# Tuning an antibody against a SCO1664 family protein

The target is a SCO1664 family protein from Actinomycetes: MSEPDGLTPPLALAAEGRDGVSVEDAVTLLSAGELSIEGRVMDASNASFYCAVTDGVRTAACVYKPVAGERPLWDFPDGTLAEREVAAYEVSAATGWGIVPPTVYREGPAGPGMVQLWIDVDESVDVGRLMRRRDLERLREIAVFDAVINNSDRKGGHLLPTVDGEVYGIDHGVTFSVDDKLRTV

The starting antibody Fv, with heavy (HC) and light (LC) chains each numbered sequentially, is: VH: EVQLVQSGPEVKKPGASIKVSCRASGYTLDDPDMTWVRQAPGQGLEWMGWIHFKLNVSNSAQKFQGRVTMTTDTSTSTAYMEVRSLRSDDTAVYYCARDVEEDYSDEYGDYWGQGTLVTVSS VL: DIVMTQSPLSLPVTLGQPASISCRSSRGLDVQFGKKDFNWFQQRPGQSPRRLIHNKSRRFSGVPDRFSGSGSRTDFTLKISRVEAEDVGVYYCMQFVQGADTFGQGTKVEIK

Here is the predicted structure of the unmutated complex.
């Protein structure tokens, strides 16, 4: 009998001056790879799972949010939060800003849902202090992006700074409302 | 009042299996997770796993994978945890607990069963 | 894999005096998917555990305000501002991120 060696580590995306997987190859892996649940993610809004996805050559860590695990919201149709996450990625990709990590809609162990690449975060960065940096162009891009998709729930835990100085945005399930619902504190 | 009431203590021989029950009152098990924790005599707490009732998925700590099964029965509001191929080092008190999800409110309870002593001896 | 390390493992205290328990995570806890759900538990002699603190610093209902939690990333602290006799027991830090064993080894609090 063998025991598992632990959780699958994050897969690095290619960056300038750094080896890694292209966004296109990551999307292909997320879309077609074999998905397996390794753990649970604490997300009060939806059931969320830490997963491995593999094609036999590469393996990546990802988050899987099945449609069946979505909690109803009074101002959103049931069963659309996973698709809104994918739509947020498509808008991010179309702007060229690369705010949202590679995200796909696919079948998984608990039915269809969203699958998004797990980002290896620079844990030395104080996200609370980062969010207060109004002089950073990247945060302005994220703020504009949030307004475009009508994001009503941006929190500090939704910003993922990396060692390369990049910042990603995640958790866009509460977006694309037909009403203007930009929720600010 | 919410309560989790577990099955009584048991003595088992090595190689046997044990199924501990955890009956909830004051709420139904069609809400989310139940967590299982054990505590060997004189030792600390050890997380065993969780079950997400609605999605029919569960996961256990790596050391238990392959020999622990968690299930629920909504008609009786009861969760079950079974350990197969028992060894003497599985002697412990086994607890069920409501797996409390973070939400927008701080008003929720922390609920634990009374514990079930399982003794594995020849 | 995540290892939670508590210090001290044994803490004799004087009634009415402050007490402090430290917990260090082998991996940072401030990232991804909202809350990292860092917790402090108390287990009084002969009782089931109960949760005192969740989300690093939020007290559960019914927990006296003499208990406070603080910390970030890898370093967390539980403080008792004025120890009372009922505070005797074992205290555990715990977090749940990405599965795995997540409890600290426990700190036994005793009255001197």
């Amino acid at each position: 009998m063998s025991e598992p060696d632990g959780l699958t580590p994050p897969l690095a995306l290619a960056a300038e001056g750094r080896d890694g997987v292209s966004v296109e190859d990551a999307v292909t892996l997320l879309s077609a790879g074999e998905l397996s649940i390794e753990g649970r993610v604490m997300d009060a809004s939806n059931a969320s799972f830490y997963c491995a996805v593999t094609d036999g050559v590469r393996t990546a860590a990802c988050v899987y949010k099945p449609v069946a695990g979505e909690r109803p919201l009074w101002d959103f149709p049931d069963g659309t939060l996973a698709e809104r996450e994918v739509a947020a990625y498509e808008v991010s990709a179309a702007t060229g800003w690369g705010i949202v990590p590679p995200t796909v809609y696919r079948e998984g162990p608990a039915g269809p849902g969203m699958v998004q690449l797990w980002i290896d975060v620079d844990e030395s960065v104080d996200v609370g202090r980062l969010m207060r940096r109004r002089d950073l162009e990247r945060l302005r891009e994220i703020a504009v992006f949030d307004a475009v998709i009508n994001n009503s729930d941006r929190k500090g835990g939704h910003l993922l700074p990396t060692v390369d100085g990049e910042v990603y945005g995640i958790d866009h399930g509460v977006t694309f409302s037909v009403d203007d619902k930009l929720r600010t504190v | 009042e919410v309560q989790l009431v577990q099955s009584g203590p048991e003595v088992k021989k090595p190689g046997a299996s044990i199924k501990v029950s955890c009956r909830a009152s004051g709420y139904t098990l069609d809400d989310p997770d139940m967590t299982w924790v054990r505590q060997a005599p004189g030792q600390g707490l050890e997380w065993m796993g969780w079950i997400h009732f609605k999605l029919n998925v569960s996961n256990s700590a790596q050391k238990f994978q392959g020999r622990v099964t968690m299930t629920t029965d909504t008609s009786t509001s009861t969760a079950y945890m079974e350990v197969r191929s028992l060894r003497s080092d599985d002697t412990a008190v086994y607890y069920c607990a409501r797996d409390v999800e973070e939400d927008y409110s701080d008003e929720y309870g922390d609920y634990w069963g009374q514990g079930t002593l399982v003794t594995v001896s020849s | 894999d995540i290892v939670m390390t508590q210090s001290p493992l044994s803490l004799p205290v004087t009634l009415g005096q402050p007490a402090s328990i430290s917990c260090r995570s082998s991996r940072g806890l401030d990232v991804q998917f909202g809350k990292k759900d860092f917790n402090w538990f108390q287990q009084r002699p002969g009782q089931s555990p109960r949760r005192l603190i969740h989300n690093k610093s939020r007290r559960f209902s019914g927990v006296p305000d003499r208990f406070s939690g603080s910390g970030s990333r890898t370093d967390f602290t539980l403080k008792i501002s004025r120890v009372e006799a009922e505070d005797v027991g074992v205290y555990y830090c715990m977090q749940f991120v990405q599965g795995a064993d997540t409890f600290g080894q426990g700190t036994k609090v005793e009255i001197k």

All structures and binding outcomes here are computed predictions, not experimental measurements.

## 1. What does HC D103Q do?

HC Asp103, in CDR-H3, only grazes target Ala44.

Result: The substitution is predicted to be harmless, and the starting design remains the running best. Gln103 makes no lasting contact, so the charge here probably matters little.

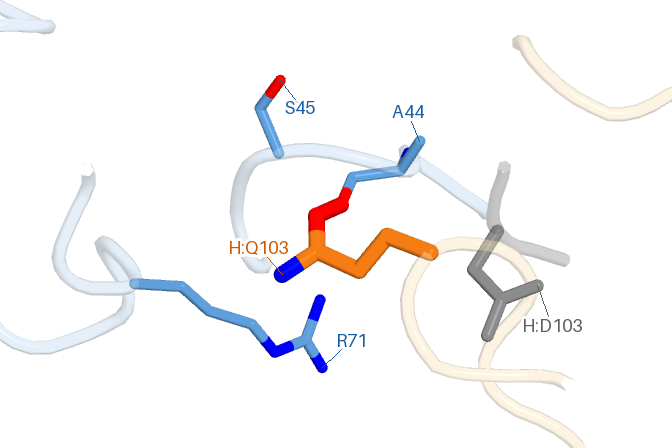
HC D103Q near target Ala44, Ser45 and Arg71, with the old side chain gray, the new one orange and target residues blue. Each close-up shows one of several predicted models, with close polar atoms joined by dashes; the discussion ignores those that don't recur across predictions.

## 2. How does HC K54R/L55H with LC F96L fare?

In CDR-H2, Lys54 hydrogen-bonds to the backbone of target Ala68, while Leu55 rests against target Phe49, Ala68 and Gly69. In CDR-L3, Phe96 lies against target Arg40 and Met42.

Result: This is a far poorer predicted binder and is dropped. No reliable pose emerges. Three contact residues change together, so none can be singled out.

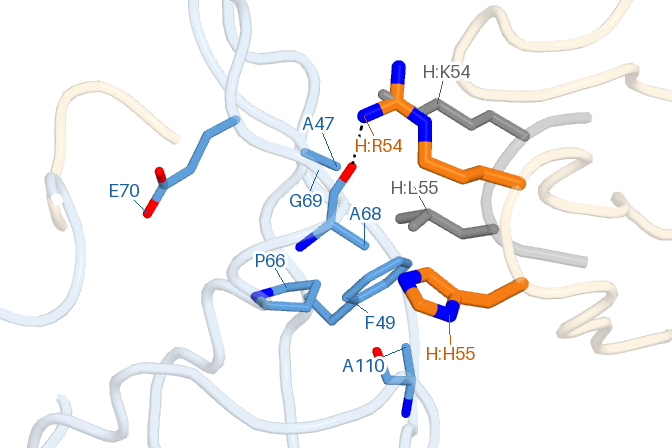
HC K54R/L55H near target Phe49, Ala68 and Gly69.

## 3. What about LC G28N?

LC Gly28, in CDR-L1, brushes target Glu123.

Result: The predicted effect is neutral, leaving the running best unchanged. Asn28 touches and hydrogen-bonds to Glu123, but the loss of contacts with target Ala47 and Ser124 may offset that.

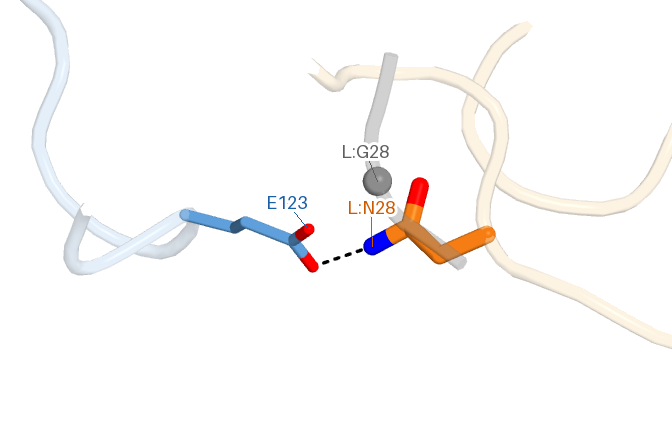
LC G28N beside target Glu123.

## 4. What happens with HC W50Y/K54L?

HC Trp50, in CDR-H2, covers target Arg40 and Phe49. HC Lys54 supplies the hydrogen bond to target Ala68.

Result: The pair is expected to hurt and is discarded. The binding pose is uncertain. Tyrosine offers a smaller ring and leucine's side chain cannot hydrogen-bond, so either could be responsible.

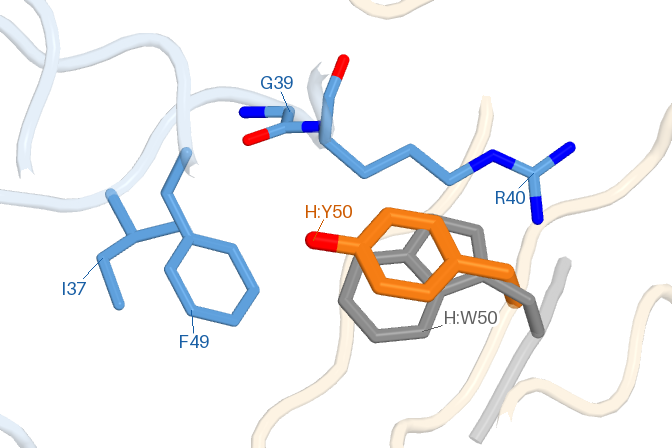
HC W50Y near target Ile37, Gly39, Arg40 and Phe49.

## 5. Where does HC W50E/E102Y lead?

HC Trp50 lies over target Arg40 and Phe49, whereas HC Glu102, in CDR-H3, has no stable contact.

Result: The predicted effect is strongly negative, and neither substitution is kept. No dependable pose forms. Glutamate could pair with Arg40 in principle, but it probably cannot replace the broad ring, though Tyr102 may share the blame.

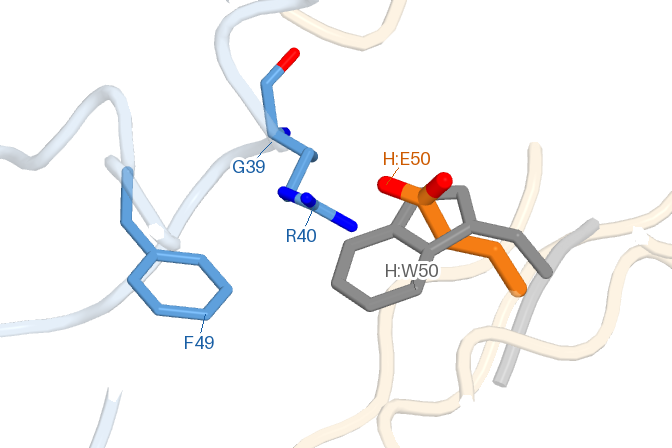
HC W50E near target Gly39, Arg40 and Phe49.

## 6. Does LC D37V matter?

LC Asp37, in CDR-L1, makes no consistent contact with the target.

Result: D37V is predicted to be helpful and joins the running best. Val37 also stays off the target, but LC Phe33 gains a backbone-to-backbone hydrogen bond with target Met42, while a few other contacts lapse. The benefit may be indirect, through the shape of the loop.

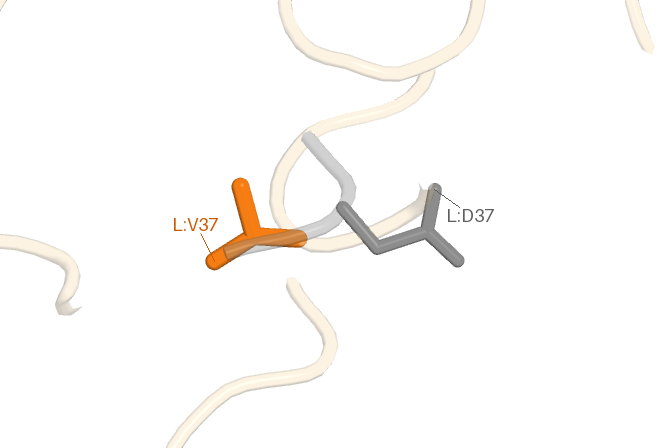
LC D37V, with the old binder laid onto the new pose and no target residue close enough to draw.

## 7. What comes of HC L55M with LC R27Y?

HC Leu55 nestles among target Phe49, Ala68, Gly69 and Ala110. LC Arg27, in CDR-L1, forms a salt bridge with target Asp5.

Result: The combination is predicted to be highly damaging and is set aside. The pose cannot be trusted. Losing leucine's branched shape, the salt bridge or both could explain the drop.

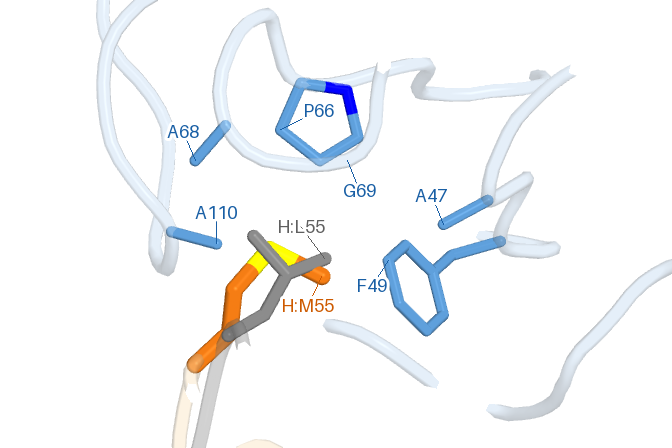
HC L55M near target Phe49, Ala68, Gly69 and Ala110.

## 8. What is the effect of LC Q32V?

LC Gln32, in CDR-L1, leans on target Trp118 and Val121 and hydrogen-bonds to the backbone of target Ile119.

Result: The variant is a poorer predicted binder, so Gln32 stays. The pose shifts, Val32 only skims target Ile170, and LC Phe33 loses its bond to Met42. This site seems to need a longer side chain that can donate a hydrogen bond.

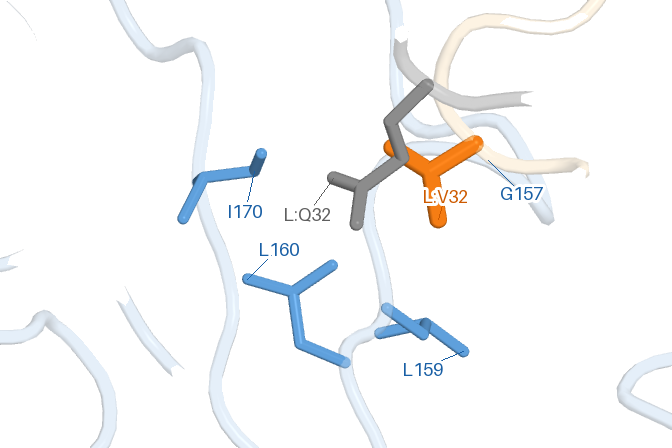
LC Q32V near target Leu160 and Ile170, with the old binder laid onto the new pose.

## 9. How does HC L55N compare?

HC Leu55 occupies the largely nonpolar patch formed by target Phe49, Ala68, Gly69 and Ala110.

Result: L55N is expected to hurt badly and is rejected. No credible pose remains. Asparagine is close to leucine in size but polar, suggesting that this patch needs a hydrophobic partner. The histidine and methionine variants, though not isolated, hint that shape counts too.

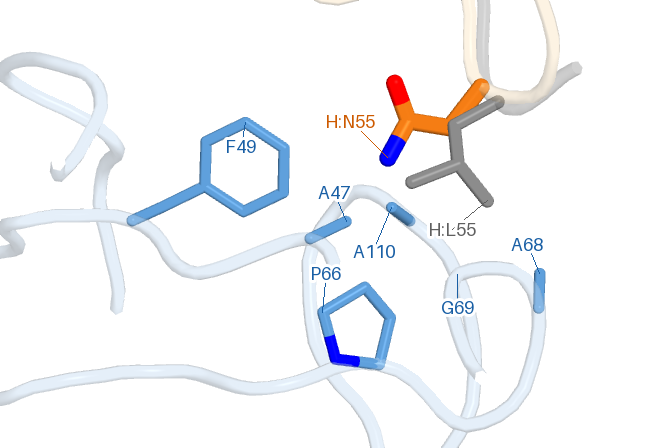
HC L55N near target Phe49, Ala68, Gly69 and Ala110.

## 10. What follows from HC W50Q?

In the running best, HC Trp50 spans target Gly39, Arg40 and Phe49.

Result: The substitution is predicted to be harmful, and Trp50 stays. Gln50 makes only glancing contact with target Arg40 and Met42, and hydrogen bonds from HC Thr35 to Arg40 and HC Asn59 to target Glu38 disappear. Together with steps 4 and 5, this suggests that tryptophan's large, flat ring supports the site.

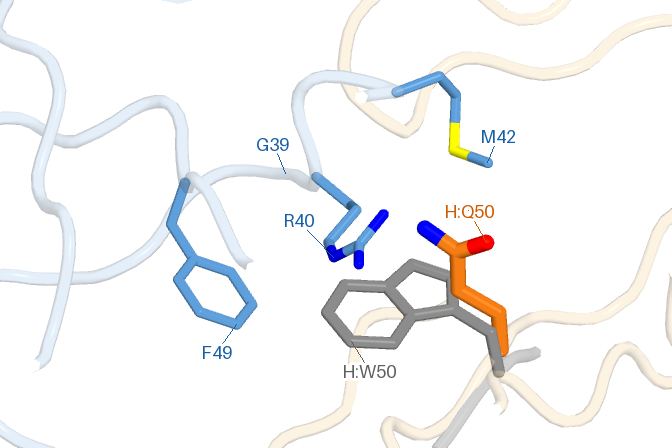
HC W50Q near target Gly39, Arg40, Met42 and Phe49.

## 11. What does LC D30S/V31K change?

In CDR-L1, Asp30 sits near target Glu123, another negative charge. Val31 has no persistent contact in the running best.

Result: The pair is predicted to be advantageous and is carried forward. Ser30 hydrogen-bonds to Glu123, Lys31 adds a hydrogen bond to it involving the backbone, and LC Gln32 gains one to the backbone of target Val121. Relief of charge repulsion is a plausible reason, though neither substitution is tested alone.

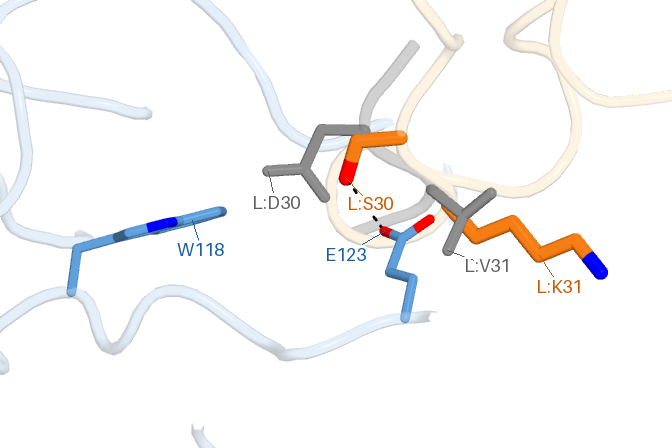
LC D30S/V31K near target Trp118 and Glu123.

## 12. And LC S30T/G99L?

LC Ser30 hydrogen-bonds to target Glu123. LC Gly99, in CDR-L3, lightly touches target Asp5 and Leu7.

Result: The pair is predicted to be tolerated, but does not displace the running best. Thr30 keeps the hydrogen bond, and Leu99 lies along the target strand from Ile37 to Arg40, adding a backbone bond with Glu38. However, HC Asp33 loses its salt bridge to Arg40 and HC Trp50 loses Ile37 and Gly39, so gains and losses may cancel.

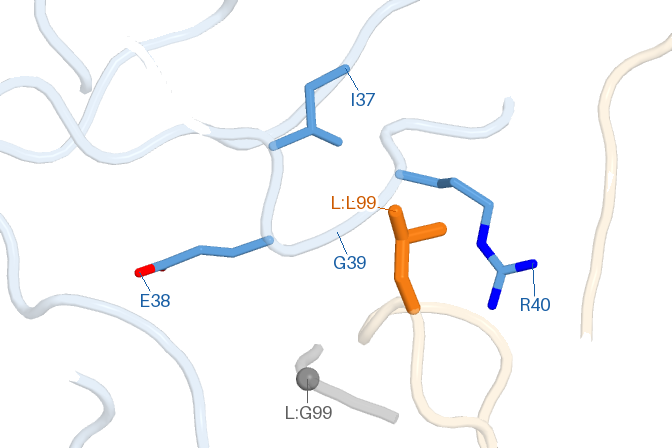
LC G99L along target Ile37 to Arg40, with the old binder laid onto the new pose.

## 13. How does HC V57I with LC G34A/K35I play out?

HC Val57, in CDR-H2, contacts target Ile37, Phe49 and Ala110. In CDR-L1, Gly34 brushes target Met42 and Asp43, and Lys35 brushes Asp43.

Result: The predicted effect is negative, so none of these is adopted. Ile57 keeps the same partners, and Ala34 and Ile35 hardly engage the target. LC Gln32 loses its hydrogen bond to Val121, but the contacts do not reveal which substitution is responsible.

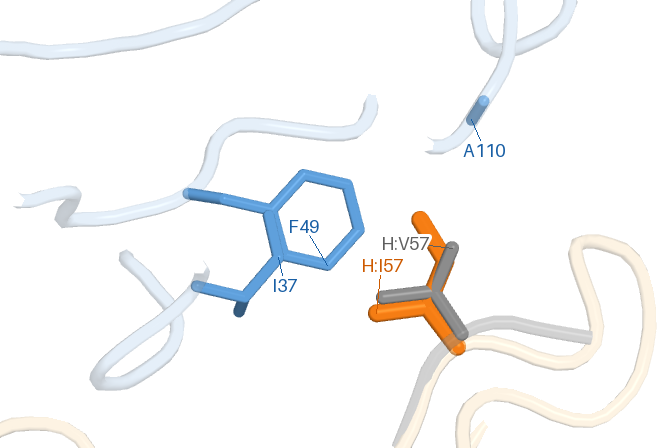
HC V57I near target Ile37, Phe49 and Ala110.

## 14. What does LC K35L do by itself?

LC Lys35 has only marginal contact with target Asp43.

Result: K35L is expected to hurt, and Lys35 is retained. Leu35 grazes target Val41 and Met42. LC Arg27 loses its salt bridge to Asp5, and LC Gln32 trades its Val121 hydrogen bond for one to Trp118. Lysine may help through loose attraction to Asp43 or by shaping the loop, which would also fit step 13.

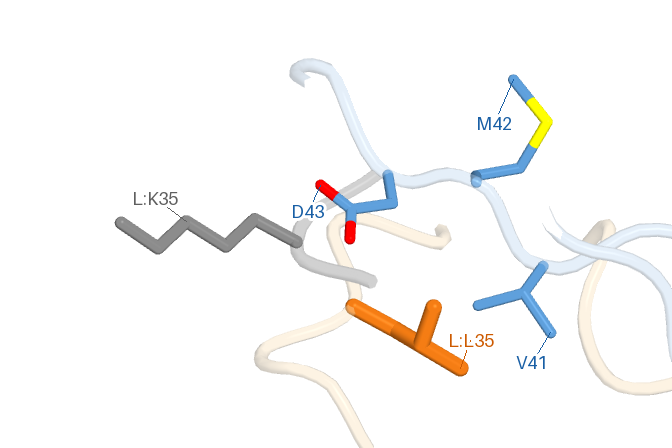
LC K35L near target Val41, Met42 and Asp43, with the old binder laid onto the new pose.

## 15. What about HC E101Y?

HC Glu101, in CDR-H3, just reaches target Ala44.

Result: The variant is neither a better nor a poorer predicted binder, and the running best stands. Tyr101 finds no steady partner, again suggesting that this loop is peripheral.

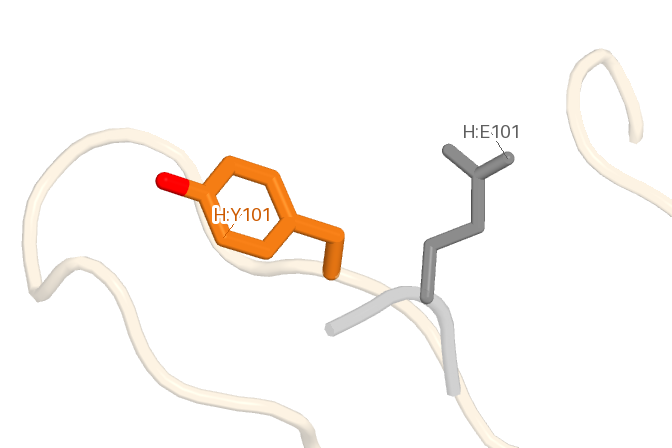
HC E101Y, with the old binder laid onto the new pose and no target residue close enough to draw.

## 16. How does HC D33Y with LC Q32R/Q98H fare?

HC Asp33, in CDR-H1, forms a salt bridge with target Arg40. LC Gln32 touches target Trp118 and Val121 and hydrogen-bonds to the backbones of Ile119 and Val121. LC Gln98, in CDR-L3, grazes target Leu7.

Result: This is a better predicted binder and becomes the running best. Tyr33 lies against target Arg40 and Met42. Arg32 keeps the Trp118 and Val121 contacts and the Ile119 bond, and also reaches target Leu160. His98 remains marginal. Broader packing may outweigh the lost salt bridge, but credit cannot be divided among the three.

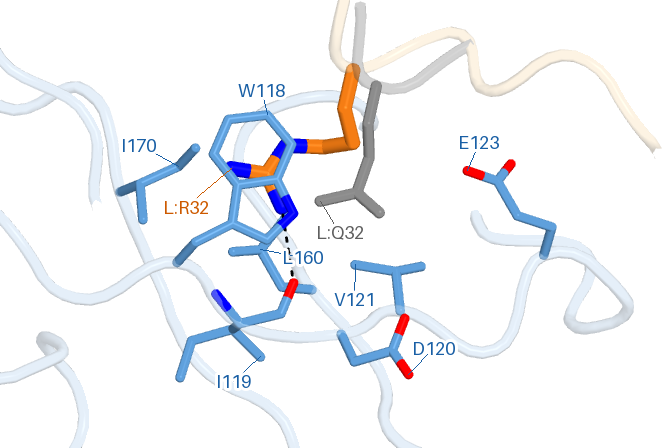
LC Q32R near target Trp118, Ile119, Val121 and Leu160.

## What does this target want from a binder?

The best design overall comes from step 16 and carries HC D33Y and LC D30S/V31K/Q32R/D37V/Q98H. It is a far better predicted binder than the start, with a moderately confident interface.

Its sequence is: VH: EVQLVQSGPEVKKPGASIKVSCRASGYTLDDPYMTWVRQAPGQGLEWMGWIHFKLNVSNSAQKFQGRVTMTTDTSTSTAYMEVRSLRSDDTAVYYCARDVEEDYSDEYGDYWGQGTLVTVSS VL: DIVMTQSPLSLPVTLGQPASISCRSSRGLSKRFGKKVFNWFQQRPGQSPRRLIHNKSRRFSGVPDRFSGSGSRTDFTLKISRVEAEDVGVYYCMQFVHGADTFGQGTKVEIK

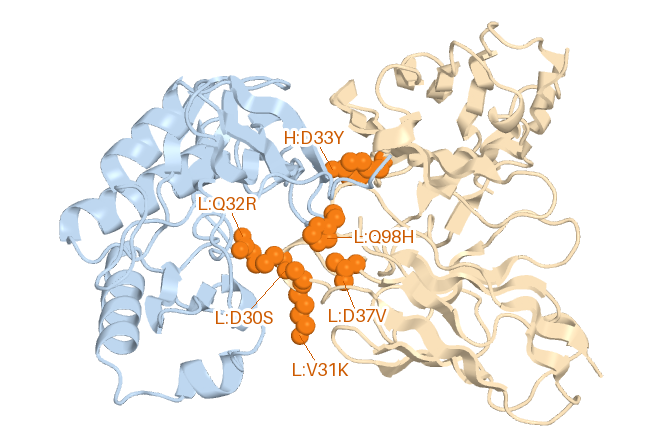
The final complex, with the target pale blue, the binder pale orange and side chains that differ from the start as orange spheres.

The predictions favor aromatic cover for target Arg40, Met42 and Phe49, supplied by HC Trp50, HC Tyr33 and LC Phe96. They also favor a branched hydrophobic residue, HC Leu55, against target Phe49, Ala68 and Gly69. Nearby, HC Val57 adds packing, and HC Lys54 and Asn59 hydrogen-bond to the target backbone.

In CDR-L1, the favored pattern is a small hydroxyl side chain at 30 for target Glu123 and a long hydrogen-bond donor at 32 for target Trp118 and the Ile119 backbone. LC Phe33 contacts target Leu7, Tyr50 and Trp118, and valine is preferred to aspartate at LC 37.

The predictions argue against replacing HC Trp50 or Leu55, shortening LC 32 to valine, making LC 35 hydrophobic and, more tentatively, placing a negative charge beside target Glu123.